The starting nanobody covered a short helix on the single-stranded DNA-binding protein of Microbulbifer, along with nearby loops and the end of the chain. This surface mixed charged and hydrophobic side chains.

Target sequence: MAHRRSRNKVFLMGRVTVDFESIVSRNTAIAFNVATTEIWTDRQSGSTQEKTETHRCIAYGNRAEYLIKYGCKGSLIDLEGKLQHRMRTDQHGKDHITAEIVIRDVQIIDDWKSESGYMNSTC

Starting nanobody: QVQLQESGGGLVQPGGSLRLSCAASGSIVSSLVLGWYRQDPGKGRELVALIGRGGRVLYAGSVKGRFTISRDNAKNTVYLEMSSLKPEDTAVYYCNAEPVKRGRPEPDFWGQGTQVTVSS

In silico complex, binder last:
Amino acid sequence: MAHRRSRNKVFLMGRVTVDFESIVSRNTAIAFNVATTEIWTDRQSGSTQEKTETHRCIAYGNRAEYLIKYGCKGSLIDLEGKLQHRMRTDQHGKDHITAEIVIRDVQIIDDWKSESGYMNSTC
Amino acid sequence: QVQLQESGGGLVQPGGSLRLSCAASGSIVSSLVLGWYRQDPGKGRELVALIGRGGRVLYAGSVKGRFTISRDNAKNTVYLEMSSLKPEDTAVYYCNAEPVKRGRPEPDFWGQGTQVTVSS
Repeated sequence: MAHRRSRNKVFLMGRVTVDFESIVSRNTAIAFNVATTEIWTDRQSGSTQEKTETHRCIAYGNRAEYLIKYGCKGSLIDLEGKLQHRMRTDQHGKDHITAEIVIRDVQIIDDWKSESGYMNSTC
Repeated sequence: QVQLQESGGGLVQPGGSLRLSCAASGSIVSSLVLGWYRQDPGKGRELVALIGRGGRVLYAGSVKGRFTISRDNAKNTVYLEMSSLKPEDTAVYYCNAEPVKRGRPEPDFWGQGTQVTVSS
């Protein structure tokens, strides 16, 4: 019998909200945040509602290189990754557990053209 | 057409320091993605350090904390300051420049390479 397998996949499309940060790792690595926004109309009030979530992402190797070369704060990206929780120790020695998405596949959506005529920032 | 000229390589003892320079012509360095790569004989080139057009940097894990990439727009030059050098840093170091424009791929450019040798 085959062993029971798990699935751990995250798919996001959203905006990079902070500049990429080179982080300490045995490989090349960057950290950044992706914002996703959900918009709907409240049926009772008729008002437009909006909720934004920010997701911490880590990219390694060629994906880090790609994002540094071609992306920046404000870039629209489409990604696939895995969710993990990492313990981090702050400058006071206190441990924190944070959720992170480790990038497995990523594509910058808007850096190839500006259909509005407005240029993205200095990527 | 971007042209790159490396300098600053040489022989140094373990624990020593070197500063590599890469003078660019044909484009201003602030419009380029710039990097240093290194290569051992018979192996592929590996990334050492990268500086994006906005100034964000990326280092290989093996050199982080010891090497610093920077650029000087007035001299149109990119640098790699290497400290605490180890024998495993011995390689030919290449400067790379990639012009990046949205909506259009651009070929990247390489310098000729400069040898760094770390030995007693």

Residues were numbered sequentially along each chain, not by an antibody convention. The target helix presented Glu65, Ile68, Lys69 and Tyr70 to the binder's framework and variable loops, CDR1 to CDR3. All structures were computed, and every change in binding was a prediction rather than a measurement. Each mutant was compared with the parent sequence, meaning the best design up to that point.

## Mutant 1

Gly54Arg/Arg56Asp/Arg102Tyr changed CDR2 and CDR3. Binder Arg56 had lain against target Asp19 and hydrogen-bonded to the Phe20 backbone, while Gly54 and Arg102 only grazed the target's tail. Effect on binding in the model: probable improvement, making this the parent sequence.

Arg54 met target Cys72, and Tyr102 met target Met119. Asp56 rested on target Phe20, close to the like charge of Asp19. The added packing may have outweighed that repulsion.

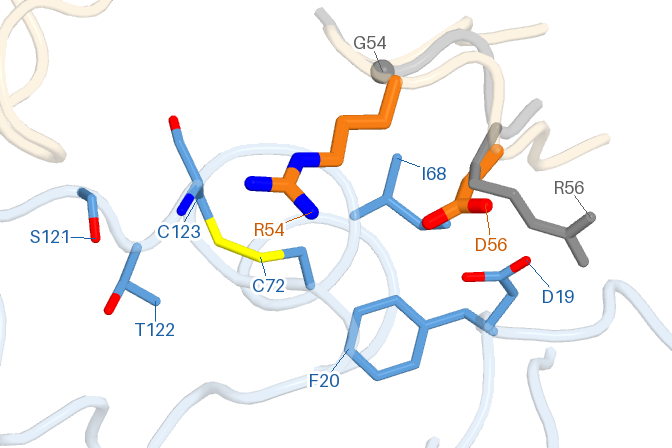
Arg56Asp and Gly54Arg near target Asp19, Phe20 and Cys72, with old side chains gray, new ones orange and target residues blue. In every panel, a dashed line is a polar contact in that particular model; the discussion ignores those that don't recur across predictions.

## Mutant 2

Gly103His enlarged a CDR3 residue that had brushed target Asp111. As modeled, it appeared to impair binding and was dropped. His103 scarcely reached target Tyr70, and binder Glu98 lost its packing against that ring, suggesting that the loop had shifted.

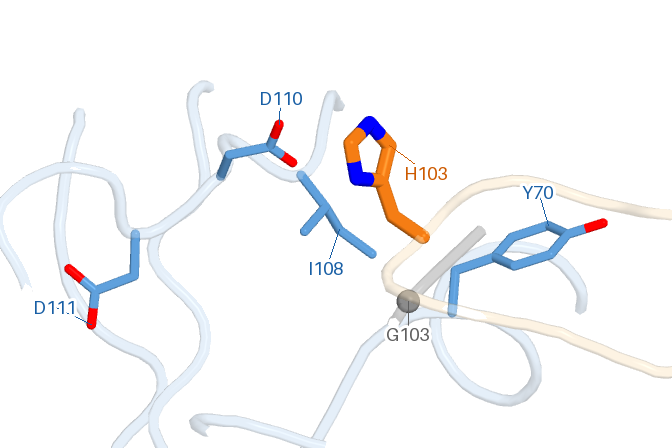
Gly103His with target Tyr70, Ile108, Asp110 and Asp111.

## Mutant 3

Arg104Tyr replaced a CDR3 residue with no lasting target contact. Predicted binding went down sharply, and the parent sequence stood. The nanobody could not be placed reliably on the target, a result the old contacts did not explain.

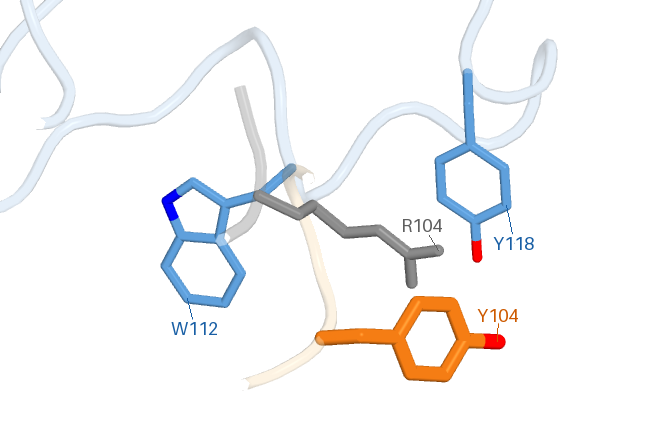
Arg104Tyr overlaid on the parent pose, near target Trp112 and Tyr118.

## Mutant 4

Gly103His/Arg104Tyr combined the previous two substitutions, at positions that had offered only a light touch on target Asp111. The computed outcome, relative to the parent sequence, was a large loss. No dependable complex emerged, so histidine did not rescue the tyrosine in this background.

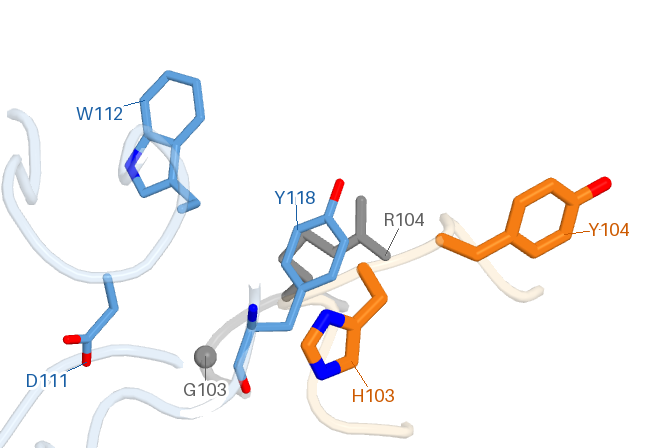
Gly103His/Arg104Tyr overlaid on the parent pose, near target Asp111, Trp112 and Tyr118.

## Mutant 5

Glu98Val changed the CDR3 residue that formed a salt bridge with target Lys69 and both hydrogen-bonded to and leaned on Tyr70. Versus the parent sequence, it was predicted to bind far worse, with no settled position on the target. Valine's side chain could supply neither polar interaction, the likely cause.

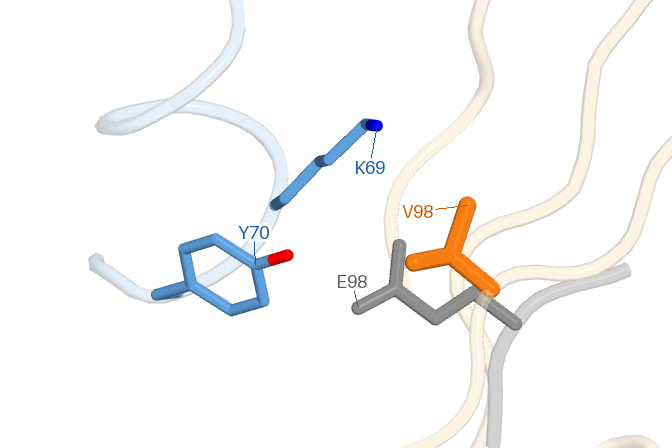
Glu98Val superimposed on the parent pose, beside target Lys69 and Tyr70.

## Mutant 6

Leu50Ser put a small polar residue in CDR2 where leucine had pressed against target Glu65 and Lys69. Modeled effect on binding: probable impairment, and a large one. The binding geometry became uncertain, perhaps because serine left the nonpolar stems of those helix side chains uncovered.

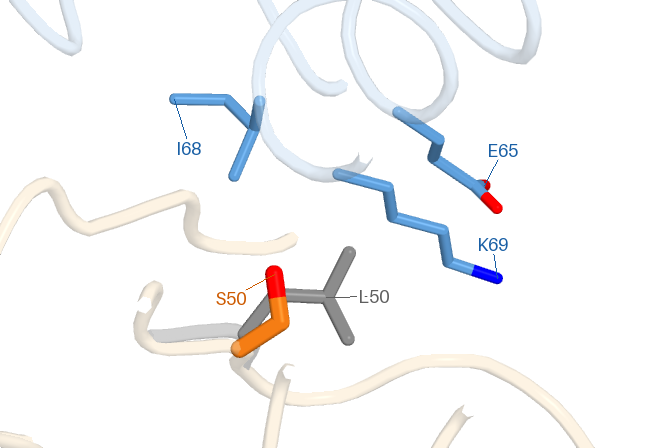
Leu50Ser superimposed on the parent pose, facing target Glu65, Ile68 and Lys69.

## Mutant 7

In Val57Gln/Tyr102Glu/Gly103Tyr/Arg104Phe, only Tyr102 had held a firm contact, with target Met119. The modeled set appeared to impair binding severely and gave no trustworthy complex. Placing glutamate and bulky rings near the target's acidic Asp110 and Asp111 may have been costly, but no single cause could be isolated.

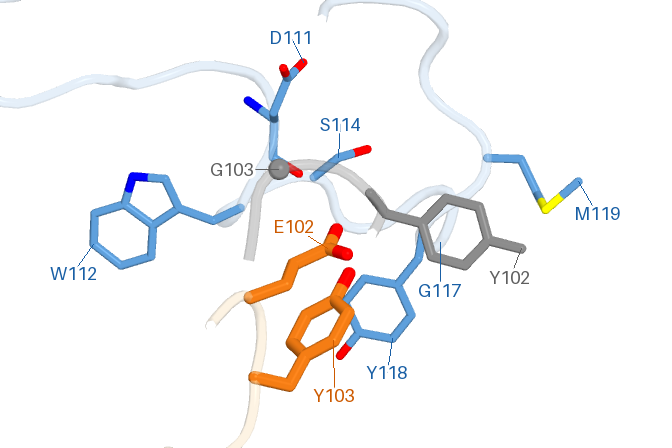
Tyr102Glu and Gly103Tyr overlaid on the parent pose, near target Asp111, Trp112 and Met119.

## Mutant 8

Gly52Ala/Asp56Thr/Val57Leu/Tyr102Asn mainly altered CDR2. Binder Gly52 and Val57 had skimmed target Ile68, Asp56 had sat by target Asp19 and Phe20, and Tyr102 had touched target Met119. Expected binding went down, and the set was discarded.

Ala52 and Thr56 packed against target Ile68, and new polar contacts included a backbone hydrogen bond from Leu57 to target Ser22. However, the Met119 contact vanished, binder Leu50 lost target Glu65, and binder Leu58 lost target Ala29 and Ala64. That packing may have mattered more than the additions.

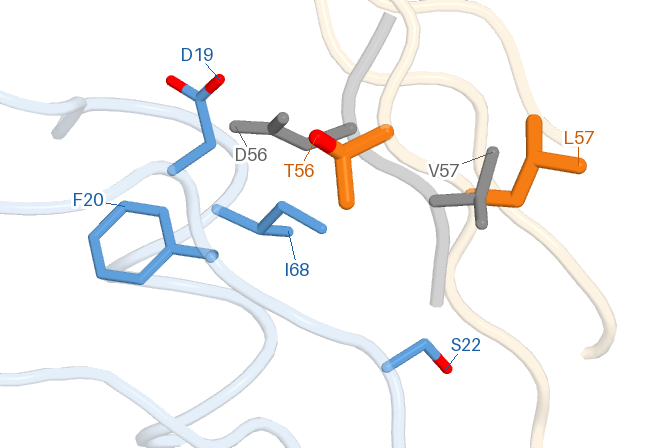
Asp56Thr and Val57Leu with target Asp19, Phe20, Ser22 and Ile68.

## Mutant 9

Arg54Tyr/Arg104Gln exchanged two arginines, the first lying against target Cys72 and the second without a stable partner. Against the parent sequence, the predicted outcome was a heavy loss, with no reliable placement. Removing positive charge near acidic target loops was one possible reason.

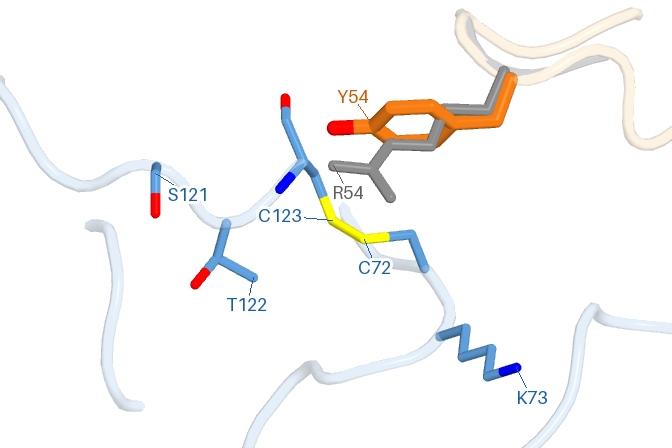
Arg54Tyr overlaid on the parent pose, near target Cys72, Lys73 and Cys123.

## Mutant 10

Arg54Trp/Tyr102Phe/Arg104Met made three positions more hydrophobic, including those touching target Cys72 and Met119. The mutant was computed to bind far worse than the parent sequence and found no convincing orientation. It removed the same arginines as mutant 9, though their separate roles remained unresolved.

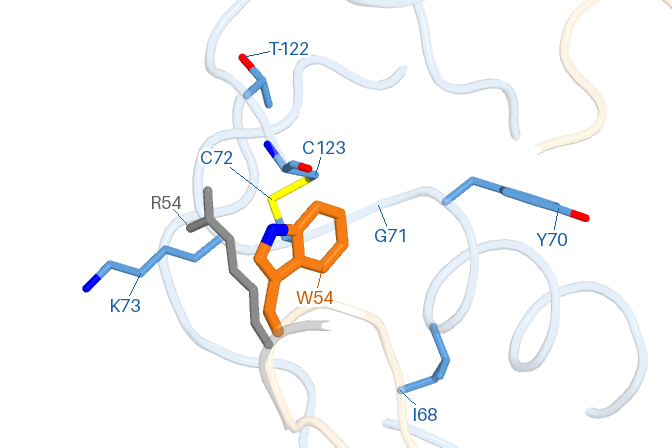
Arg54Trp superimposed on the parent pose, near target Cys72, Lys73 and Cys123.

## Mutant 11

Ser31Arg/Gly52Ser/Pro99Ile/Gly103His spanned all three CDRs. Gly52 and Gly103 had grazed target Ile68 and Asp111, respectively, and the others had no persistent contact. Predicted effect on binding: probable improvement, and this became the parent sequence.

Ser52 settled against target Ile68, and binder Arg54 gained a salt bridge to target Asp19, both plausible contributors. Arg31, Ile99 and His103 held no steady contact. Since Gly103His alone had been unfavorable, its companions apparently offset or altered its effect.

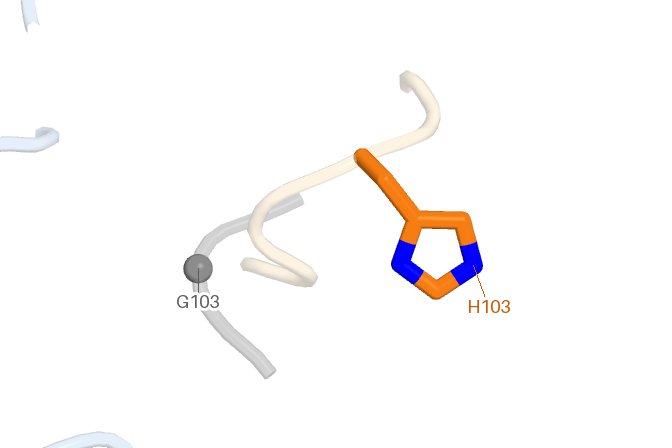
Gly103His with the old binder overlaid on the new pose and no target residue near enough to draw.

## Mutant 12

Tyr59Gly removed the side chain from a CDR2 residue that shared a backbone hydrogen bond with target Ser22. In the model it appeared to enhance binding, and it was carried forward.

The Ser22 bond survived, as it needed no ring. Binder Gly61 gained a backbone hydrogen bond to target Thr28, and Arg54 bonded to the target's Lys73 backbone, although binder Lys64 lost its packing with target Ser22 and Ile23. Glycine may have let the neighboring backbone fit more closely.

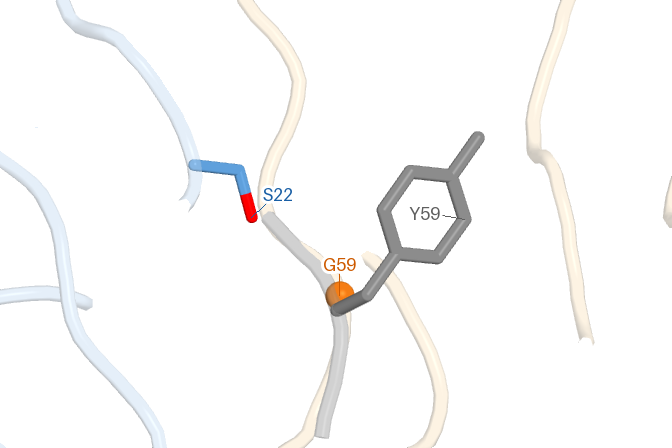
Tyr59Gly beside target Ser22.

## Mutant 13

Arg104Tyr/Pro107Ala changed two CDR3 residues that lacked stable target contacts. Predicted binding went up, and both substitutions entered the parent sequence.

Tyr104 lay against target Asp110 and hydrogen-bonded to it, while Ala107 found no steady partner. Binder Tyr102 gained a bond to the target's Asp111 backbone, and binder Arg53 and Glu98 added packing against target Cys123 and Lys69, respectively. Arg104Tyr had fared badly in mutant 3, so the loss of Pro107, the intervening substitutions or both may have let the loop present the ring differently.

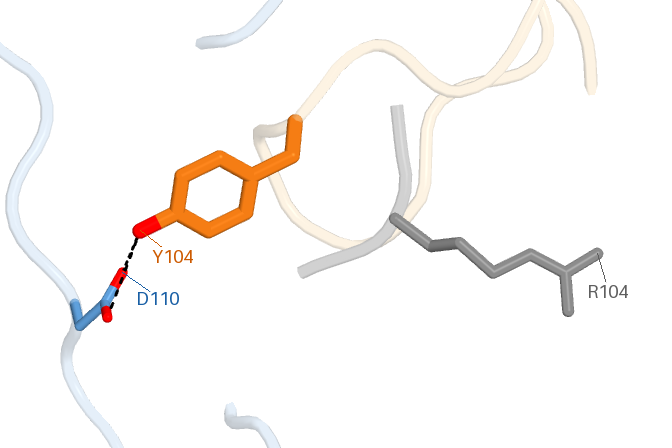
Arg104Tyr beside target Asp110, with the old binder overlaid on the new pose.

## Mutant 14

Tyr102Gly removed a ring from a residue that touched target Asp110, Met119 and Ser121 and bonded to the Asp111 backbone. The computed outcome was a wash, so the parent sequence was retained. Gly102 merely brushed target Tyr70. The tyrosine's contacts apparently added little net benefit.

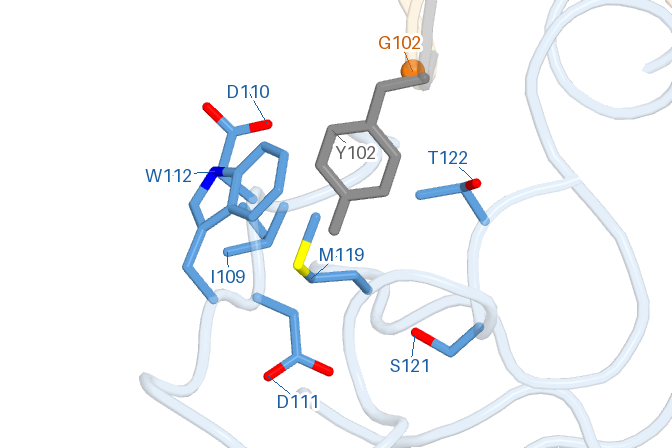
Tyr102Gly with target Asp110, Asp111, Met119 and Ser121.

## Mutant 15

Ser52Asp/Leu58Met/Val100Leu altered residues facing the helix. Ser52 now only skimmed target Ile68, Leu58 nestled among target Thr28, Ala64, Glu65 and Ile68, and Val100 met target Tyr70. Versus the parent sequence, the mutant was expected to bind far worse. No reliable complex formed, possibly because a charge beside Ile68 or reshaped side chains spoiled a close fit.

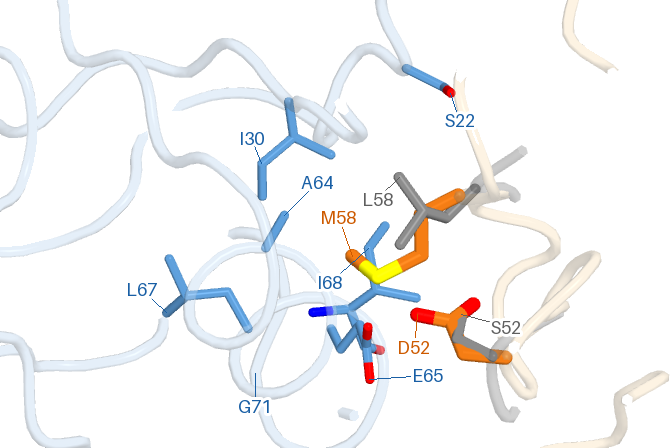
Leu58Met and Ser52Asp overlaid on the parent pose, near target Ala64, Glu65 and Ile68.

## Mutant 16

Leu50Trp enlarged the binder residue seated on target Glu65, Ile68 and Lys69. Computed effect on binding: probable severe impairment, with no credible placement. Tryptophan was presumably too bulky for a site where serine had seemed too small or polar.

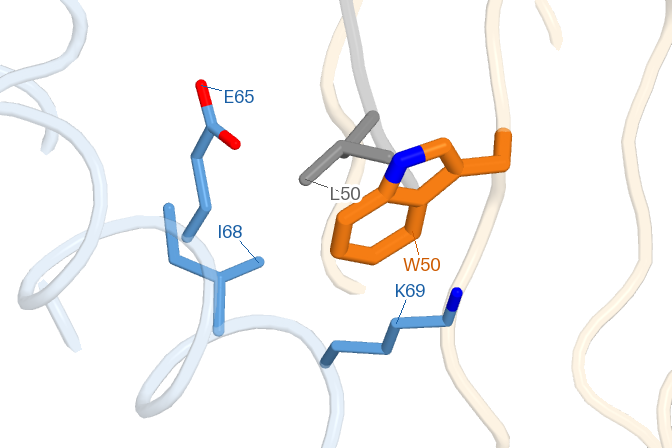
Leu50Trp facing target Glu65, Ile68 and Lys69.

## Mutant 17

Tyr102Trp/Tyr104Asp/Pro105Ser changed CDR3, where both tyrosines had contacted target Asp110 and the proline had rested on target Tyr70. The modeled combination appeared to weaken binding and was not kept.

Ser105 preserved the Tyr70 contact and added a backbone hydrogen bond, but Trp102 hardly reached Asp110 and Asp104 left it. Binder His103 also lost its bond to the target's Ile108 backbone. Repulsion between Asp104 and target Asp110 may have displaced the loop.

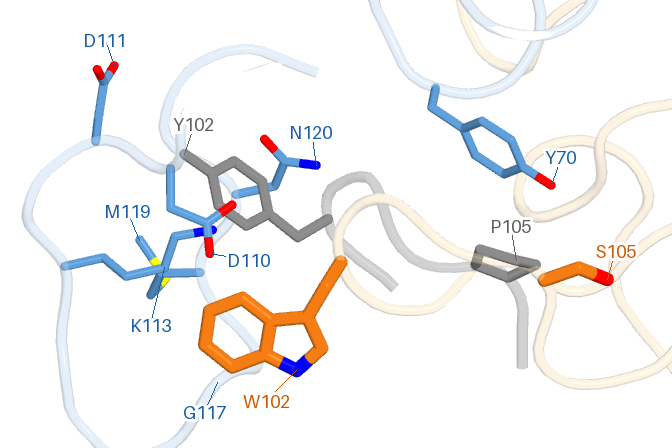
Tyr102Trp and Pro105Ser with target Tyr70, Asp110, Asp111 and Met119.

## Mutant 18

Arg54His/Gly59Tyr/Tyr104Phe revisited three substituted positions. Arg54 had engaged target Asp19, Cys72, Lys73 and Cys123, while Gly59 and Tyr104 had bonded to target Ser22 and Asp110, respectively. Predicted binding went down, leaving the parent sequence in place.

His54 kept only the Cys72 contact, and Phe104, lacking a hydroxyl, lost Asp110. Tyr59 retained the Ser22 bond, but the link from binder Gly61 to target Thr28 disappeared. Any of these losses could have contributed.

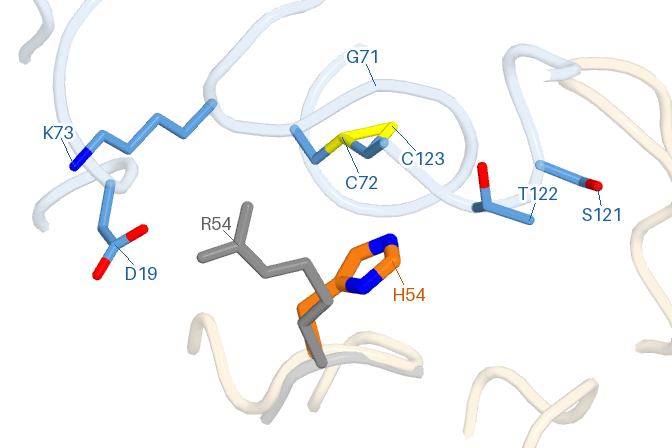
Arg54His with target Asp19, Cys72, Lys73 and Cys123.

## The resulting design

Mutant 13 was the best overall and was predicted to bind far better than the starting nanobody, with a confidently modeled interface. It carried Ser31Arg/Gly52Ser/Gly54Arg/Arg56Asp/Tyr59Gly/Pro99Ile/Arg102Tyr/Gly103His/Arg104Tyr/Pro107Ala.

Final sequence: QVQLQESGGGLVQPGGSLRLSCAASGSIVSRLVLGWYRQDPGKGRELVALISRRGDVLGAGSVKGRFTISRDNAKNTVYLEMSSLKPEDTAVYYCNAEIVKYHYPEADFWGQGTQVTVSS

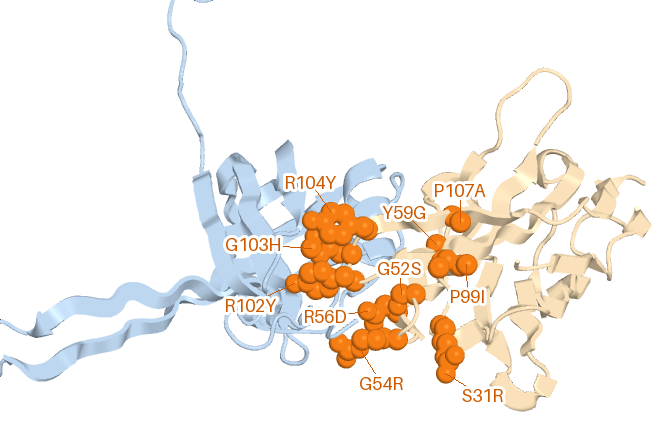
The final complex, with the target pale blue, the binder pale orange and side chains that differ from the start as orange spheres.

## What the predictions favored

The predictions favored a close fit to the target helix. The clearest requirements were a medium-sized hydrophobic side chain, leucine, at binder position 50, and glutamate at 98 to pair with target Lys69 and Tyr70. Binder Leu58 and Val100 extended that packing, though they were only changed within a group.

Around this core, the favored binder had arginine at 54 reaching target Asp19, a small neutral residue at 52, and glycine at 59. In the final CDR3, His103 and Tyr104 hydrogen-bonded to target Asp110, but each had been unfavorable alone in an earlier background. Position 102 tolerated glycine despite its apparent contacts.

The predictions argued against a much smaller or larger residue at binder position 50 and against losing the acid at 98. Less directly, since the evidence came from combined substitutions, they disfavored aromatic replacements for Arg54 and acidic residues at 52 or 104.